Designing a nanobody against a DUF3006 protein

The target is a DUF3006 domain-containing protein from a Clostridiales bacterium, and the binder is a 124-residue nanobody.

Target sequence: MIDRFLSYSLRWACPIKLVYLQDGQMKTGNITVVSLGEDSFEYTTARKKTPQTMQVADVLAASYARGDDGDTLKKERQAQEKETDEG

Starting nanobody: QVQLQESGGGLVQAGDSLRLSCAASGRTSSILFMGWFRQAPGKEREFVAGITIRRGITHYADFVKGRFTISRDNVKNTVYLQMNSLKPEDTAVYYCAALVSVTRGGSIGIELYWGQGTQVTVSS

Backbone model:
């Protein structure tokens, strides 16, 4: 579940919505995953483009960002069409 | 919709234990996380403990480490907060909270739901 959204954000370089714990506080925000490890991942936000690290265990919930339906088949088809149009 | 009902609060002496319960009803299959927050008079609501529903990962605020334990009854959609070695500074209204997956306009989102709260009072 959470791993699916982290992988999705990494694959498509797009934001996802996370609810997570930081310094004992629940936080919600959009993040974009830039690298994904076994126990942690690096991410950026709109406010901070320098990669930060979060433990996967600190993520409480994940979902698509507002306006993103998560349709990966559509995203893959559009990327392939763009490649052929430019080629 | 998800509804949350807390119980188990009360008046106890310092050093005593209490067990809080939070029962979820409604669309409980969409619950991703359940936890406890507390609010003392004049203070902001603060996180106490929580558990992720599918993986069962528990989280605790630093101030409760070693004294409180969260657990979940998968069948009853209920979480428990066992509070041991209570101190007067634990006096607060304790709120159950749930993060719930919701679908709106074909998109998946997350909403936060709250219970009504249960009073815990610890006298010296």
């Amino acid at each position: 579940m959470i791993d699916r959204f982290l992988s999705y954000s990494l694959r498509w370089a797009c934001p996802i919505k996370l609810v997570y714990l930081q310094d004992g506080q629940m936080k919600t925000g959009n993040i974009t995953v830039v690298s994904l490890g076994e126990d942690s991942f690096e991410y950026t936000t709109a406010r901070k483009k320098t990669p930060q690290t979060m433990q996967v265990a600190d993520v409480l919930a994940a979902s698509y960002a507002r306006g993103d339906d998560g349709d990966t088949l559509k995203k893959e088809r559009q990327a392939q069409e763009k490649e052929t149009d430019e080629g | 919709q998800v509804q949350l009902q807390e119980s188990g609060g009360g008046l106890v002496q310092a050093g005593d234990s209490l067990r809080l319960s939070c029962a979820a009803s409604g669309r409980t299959s969409s619950i991703l996380f359940m936890g406890w927050f507390r609010q003392a008079p004049g203070k902001e609501r603060e996180f106490v403990a929580g558990i992720t529903i599918r993986r069962g990962i528990t989280h605790y605020a630093d101030f409760v480490k070693g004294r409180f334990t969260i657990s979940r009854d998968n069948v009853k959609n209920t979480v428990y907060l066992q509070m041991n070695s209570l101190k007067p500074e634990d006096t607060a209204v304790y709120y159950c909270a749930a993060l719930v997956s919701v679908t709106r306009g074909g998109s998946i989102g997350i909403e936060l739901y709250w219970g009504q709260g249960t009073q815990v009072t610890v006298s010296s």

The site spans target strands carrying V19, L21 and L60 to S63, with nearby helices and loops. Numbering runs sequentially along each chain, not by an antibody scheme. Nothing here is measured: all structures and effects on binding are computed. Each trial makes substitutions in the current lead, initially the starting nanobody, and is judged against it.

Trial 1. Q: Are L32F and S107D predicted to harm or help the complex? A: They harm it greatly, and the lead stands. Originally, L32 in CDR1 rests on target A61, and S107 in CDR3 grazes target D68 and D69. The variant cannot be placed reliably, so its contacts are unknown. Aspartate may be repelled by that acidic loop, or phenylalanine may be too bulky.

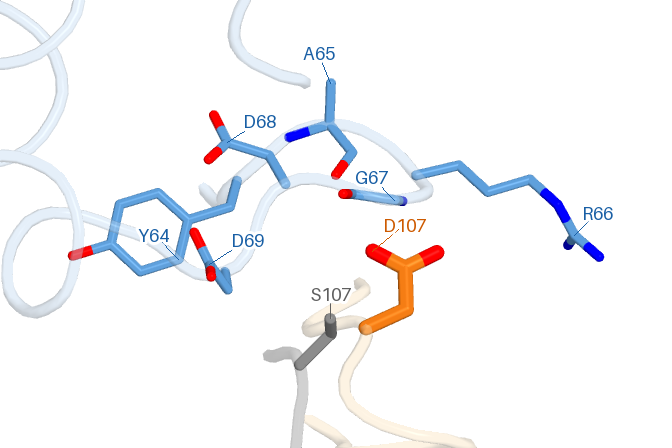
S107D near target D68 and D69, with the old side chain gray, the new one orange and target residues blue. Dashes in these pictures mark polar contacts in a single prediction; the text goes by what most predictions agree on, which may be fewer bonds.

Trial 2. Q: Do L32D and R54Y disrupt the modelled association? A: No, they promote it, and both enter the current lead. D32 still meets target A61, and Y54 in CDR2 still meets target M1. Target M26 loses binder F33 but gains binder L112. An aromatic ring plausibly suits methionine, though the contacts do not explain why aspartate would suit position 32.

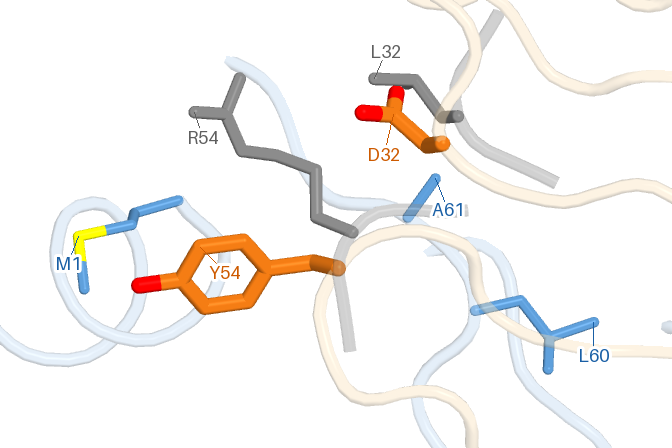
L32D and R54Y with target M1, L60 and A61.

Trial 3. Q: Do F33L and R55Y give a better, worse or equivalent predicted binder? A: A far worse one, so neither is kept. In the lead, F33 in CDR1 lies against target L60, and R55 in CDR2 brushes target V56. No dependable binding arrangement emerges afterward. Leucine may not replace the ring's broad surface, though losing the arginine could also matter.

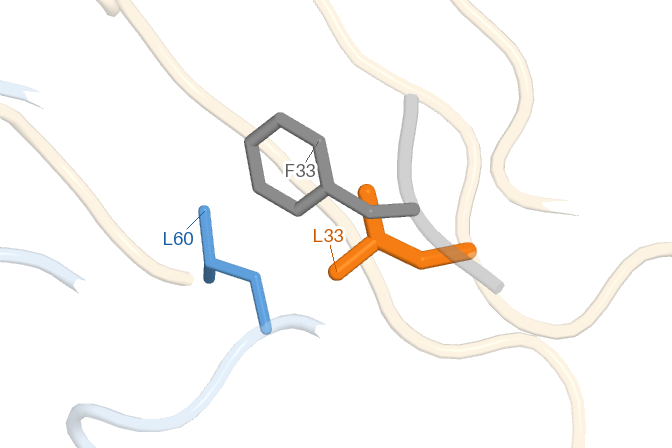
F33L beside target L60.

Trial 4. Q: Is the effect of Y54S and S107L on predicted affinity enhancing, neutral or detrimental? A: About neutral, and the lead stays. The short S54 lets go of target M1. L107 gives up serine's hydrogen bond to the target D68 backbone, but keeps contact with target D69 and reaches Y64. The added nonpolar contact may offset the losses.

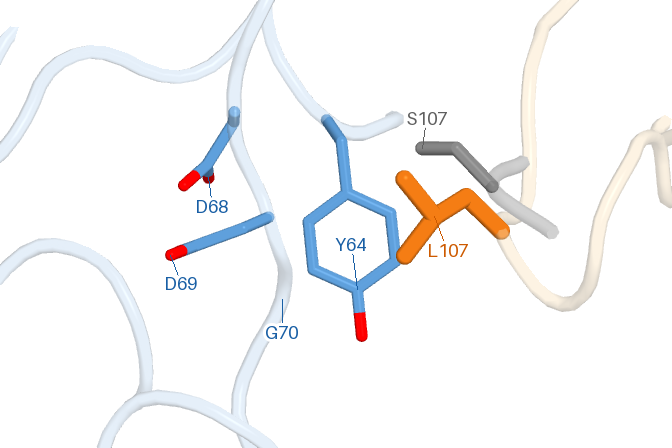
S107L among target Y64, D68, D69 and G70.

Trial 5. Q: Are T52M and G109M harmful or helpful to the modelled complex? A: Very harmful, and both are dropped. Like threonine, M52 in CDR2 only skims target V59 and L60, now brushing I2 too. Position 109 in CDR3 remains marginal against target S63. Binder D32 and I57 lose target A61 and A57, respectively, suggesting that the added bulk displaces neighbors.

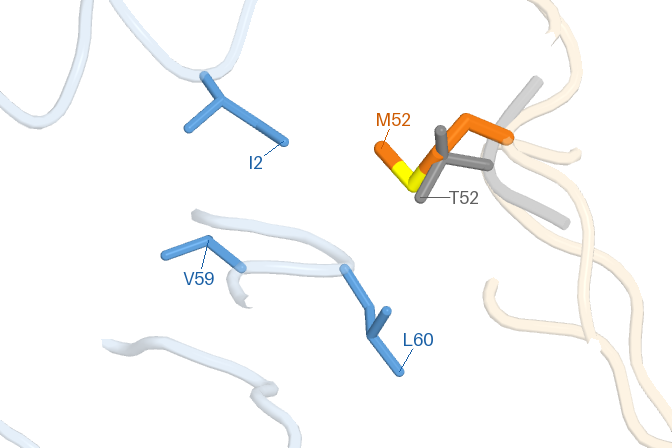
T52M near target I2, V59 and L60.

Trial 6. Q: Are T52V and Y54L predicted to disrupt association? A: No, they promote it, and both join the current lead. V52 settles against target L60, which threonine only skimmed, while L54 retains target M1. Swapping threonine's hydroxyl for a methyl probably suits this greasy spot without adding bulk, although the leucine may share the credit.

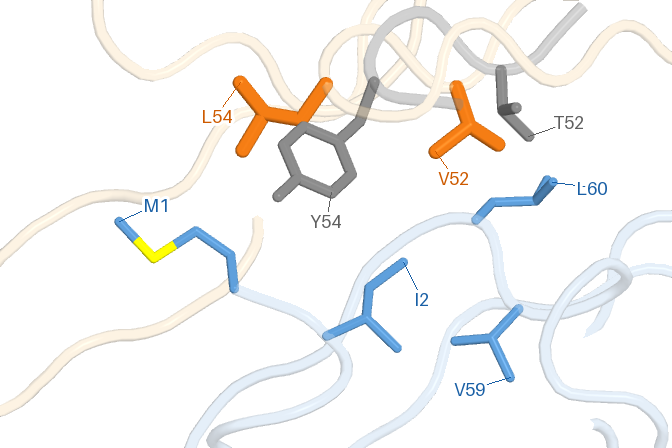
T52V and Y54L with target M1, I2, V59 and L60.

Trial 7. Q: With S101W and I108E, is the predicted binder better, worse or equivalent? A: Much worse, so the lead holds. In CDR3, W101 reaches target F5, S63 and Y64, where serine had no lasting partner. However, E108 loses isoleucine's close fit and backbone hydrogen bond with target Y64. Binder I110 gains a backbone bond to target K17, but binder D32 and S107 lose their links to target A61 and D68. The new contacts apparently cannot compensate.

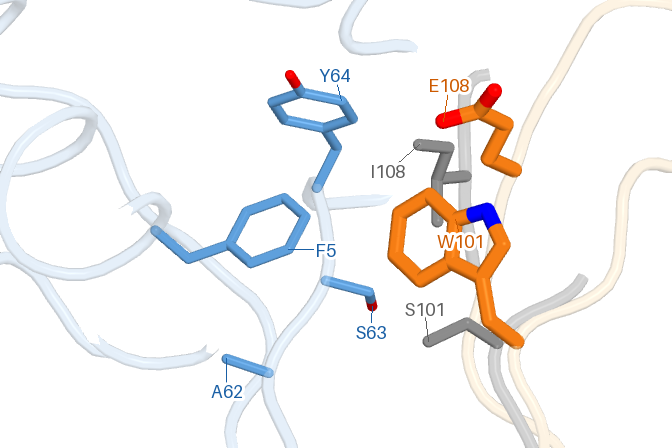
I108E and S101W near target F5, A62, S63 and Y64.

Trial 8. Q: How do V52F and G109A affect predicted affinity? A: Detrimentally, and neither is retained. F52 keeps target L60, and A109 still just grazes target S63. The binder framework gains contacts along target G24 to M26, while binder D32 and I57 lose their partners and R55 loses a salt bridge to target D3. The larger side chains may be tilting the nanobody.

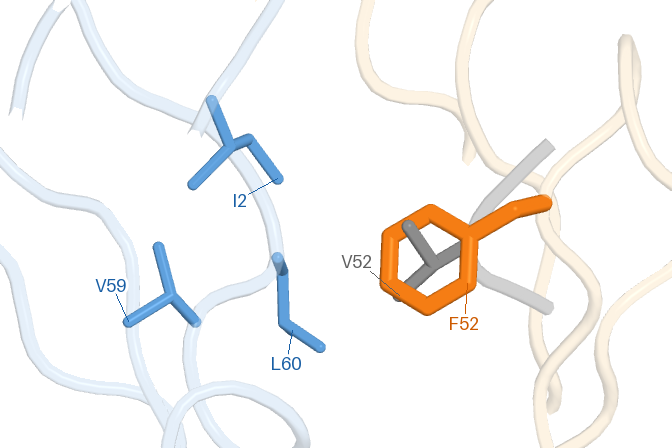
V52F beside target I2, V59 and L60.

Trial 9. Q: Do F33I and R104Y harm or help the predicted complex? A: They harm it severely, leaving the lead unchanged. Beforehand, F33 leans on target L60, while R104 in CDR3 has no consistent partner. The variant finds no trustworthy placement. The lost ring is the likelier cause, since it was making contact.

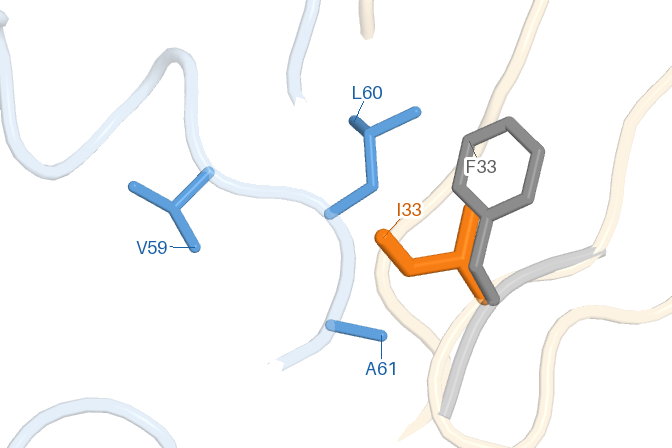
F33I, overlaid on the earlier design's pose, with target V59, L60 and A61.

Trial 10. Q: Do G106H and L112D disrupt the computed association? A: No, it is essentially unaffected, and the lead remains. In CDR3, G106 only brushes target D69, whereas H106 reaches target L73. D112 abandons leucine's nonpolar contact with target M26. The gain and loss may cancel, or both may be minor.

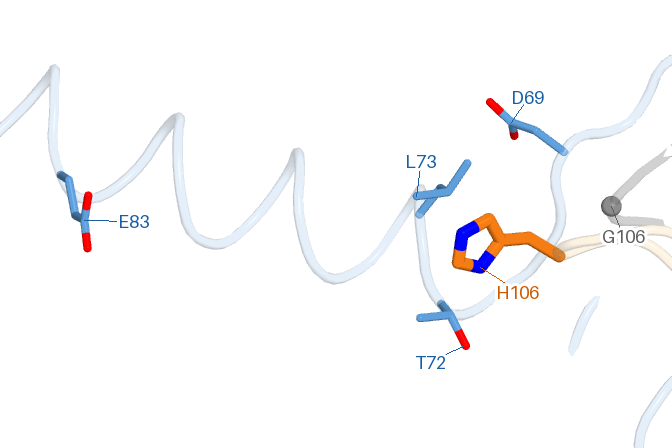
G106H near target D69, T72 and L73.

Trial 11. Q: Is the binder with F33V and I57M expected to be better, worse or equivalent? A: Far worse, and it is set aside. In the lead, F33 contacts target L60, and I57 in CDR2 contacts target A57. Again the variant has no reliable placement. That recurs with every smaller aliphatic residue at 33, implicating the ring, though each comes with another substitution.

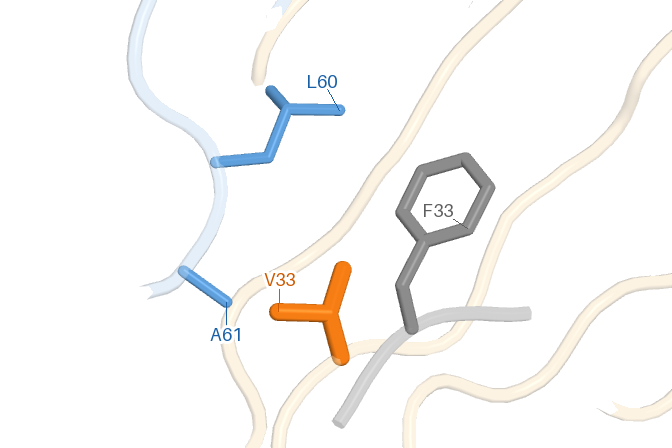
F33V beside target L60 and A61.

Trial 12. Q: Are G109D and L112Y enhancing, neutral or detrimental for predicted affinity? A: Strongly detrimental, so both are discarded. D109 trades glycine's faint touch on target S63 for a salt bridge with target K17. Y112 keeps target M26, adds V19 and T28, and hydrogen-bonds to T28. Yet binder I108 loses its backbone bond to target Y64. Glycine's flexibility may be what lets CDR3 align there.

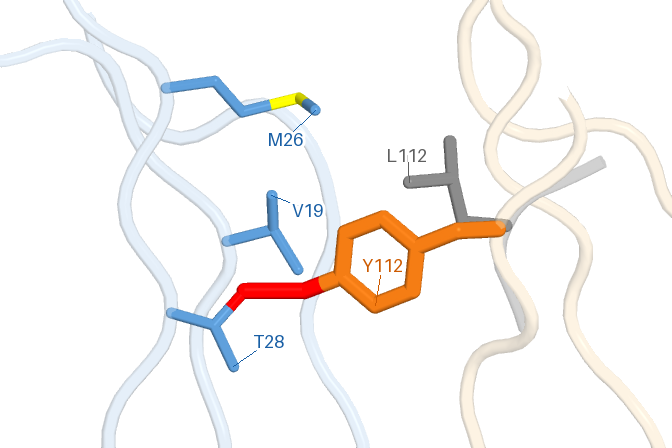
L112Y with target V19, M26 and T28.

Trial 13. Q: Are I57N and G106L predicted to be harmful or helpful? A: Helpful, and both pass into the current lead. N57 replaces isoleucine's nonpolar contact with a hydrogen bond to the target A57 backbone. L106 lies against target D69 and L73, surface that glycine left mostly unused. Binder S107 gains contact with target D69, and R55 exchanges its salt bridge to target D3 for contact with V56. Either substitution could drive the gain.

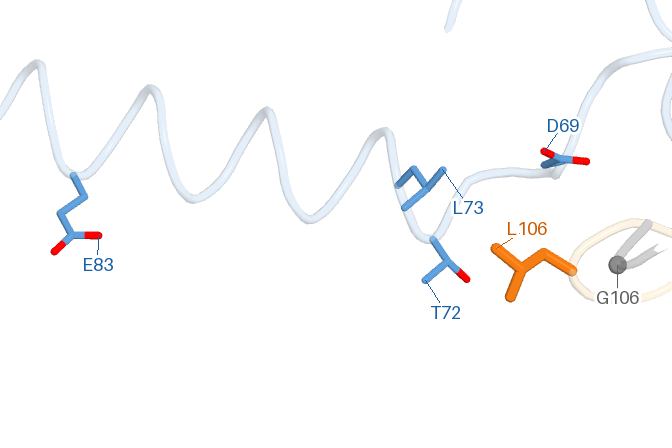
G106L near target D69, T72 and L73.

Trial 14. Q: Do D32L and R55K disrupt the modelled association? A: Yes, severely, and the lead is kept. L32 meets target A61 just as aspartate does. K55 leaves target V56 for a salt bridge with target D3, and binder H59 gains contact with target L60. These contacts do not explain so large a drop.

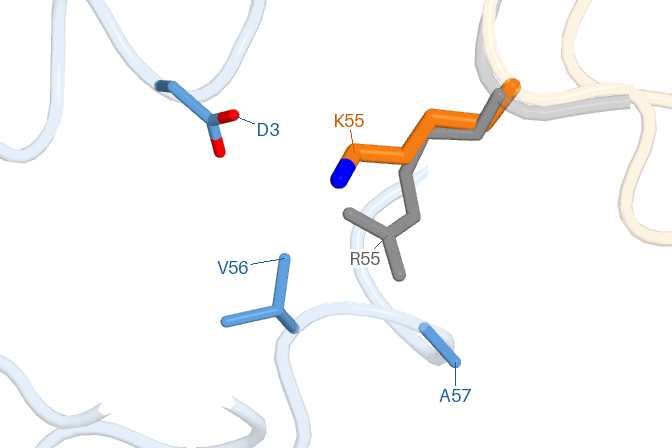
R55K with target D3, V56 and A57.

Trial 15. Q: Do L54N and R55S make a better, worse or equivalent predicted binder? A: A worse one, so neither is adopted. N54 only grazes target M1, S55 no longer holds target V56, and binder N57 loses its bond to the target A57 backbone. Since trial 4 loses M1 without a net penalty, the wider loosening of CDR2 may matter more.

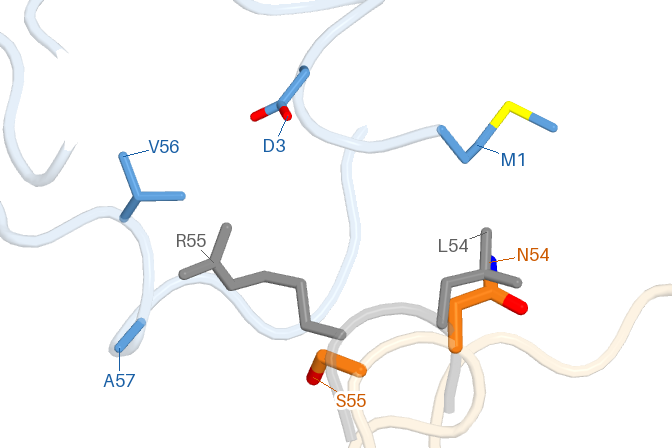
R55S and L54N near target M1, D3, V56 and A57.

Trial 16. Q: What is the effect of D32G and I108V on predicted affinity? A: Detrimental, and the lead stands. G32 loses target A61 and merely skims L60. V108 preserves isoleucine's contacts with target F5 and Y64, backbone bond included, while binder R55 swings from target V56 to D3. The visible loss points to position 32, though valine's smaller surface could contribute.

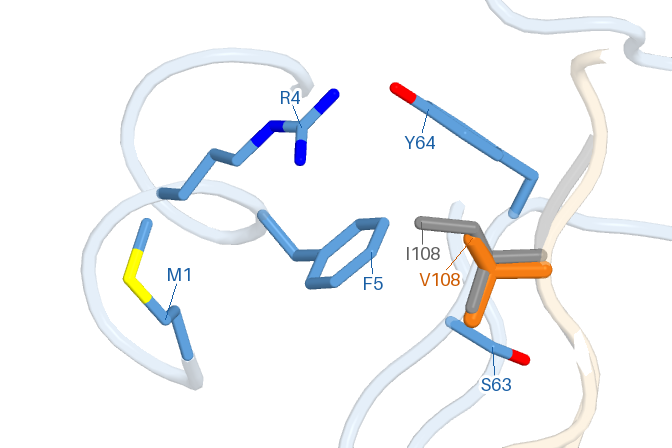
I108V among target F5, S63 and Y64.

The best design comes from trial 13 and carries L32D, T52V, R54L, I57N and G106L. It is predicted to bind far better than the start, with a confidently modelled interface.

Final nanobody: QVQLQESGGGLVQAGDSLRLSCAASGRTSSIDFMGWFRQAPGKEREFVAGIVILRGNTHYADFVKGRFTISRDNVKNTVYLQMNSLKPEDTAVYYCAALVSVTRGLSIGIELYWGQGTQVTVSS

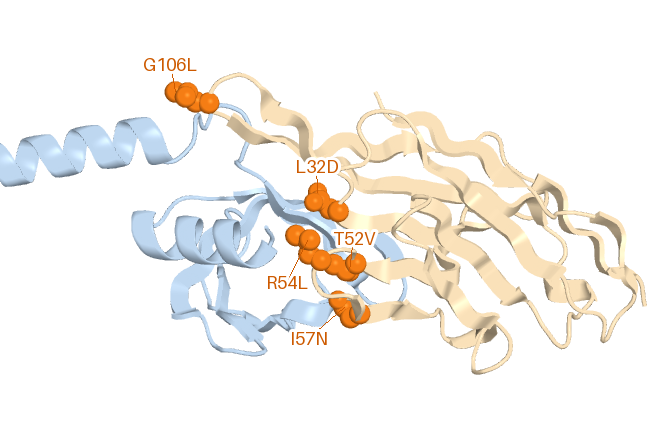
The whole final complex, with the target pale blue, the binder pale orange and side chains that differ from the start as orange spheres.

Q: What does this target want from a binder? A: The predictions favor nonpolar cover for its strands: binder F33 and a compact V52 on target L60, binder L99 and I110 around target V19 and A61, and framework F37 and F47 on target M26 and L21. They also favor hydrogen bonds to the target backbone, from binder N57 and H59 to A57, binder S107 to D68, and binder I108 to Y64. At the edges, they favor leucines at binder 54 and 106, facing target M1 and L73, along with R55 and, for unclear reasons, D32.

The predictions argue against losing the ring at binder 33, adding bulk at 52, replacing G109, or placing an acid at 107 or 108. Extra contacts and salt bridges do not guarantee a gain, especially when the backbone bond to target Y64 is lost. Because every trial pairs substitutions, each single-position preference remains an inference.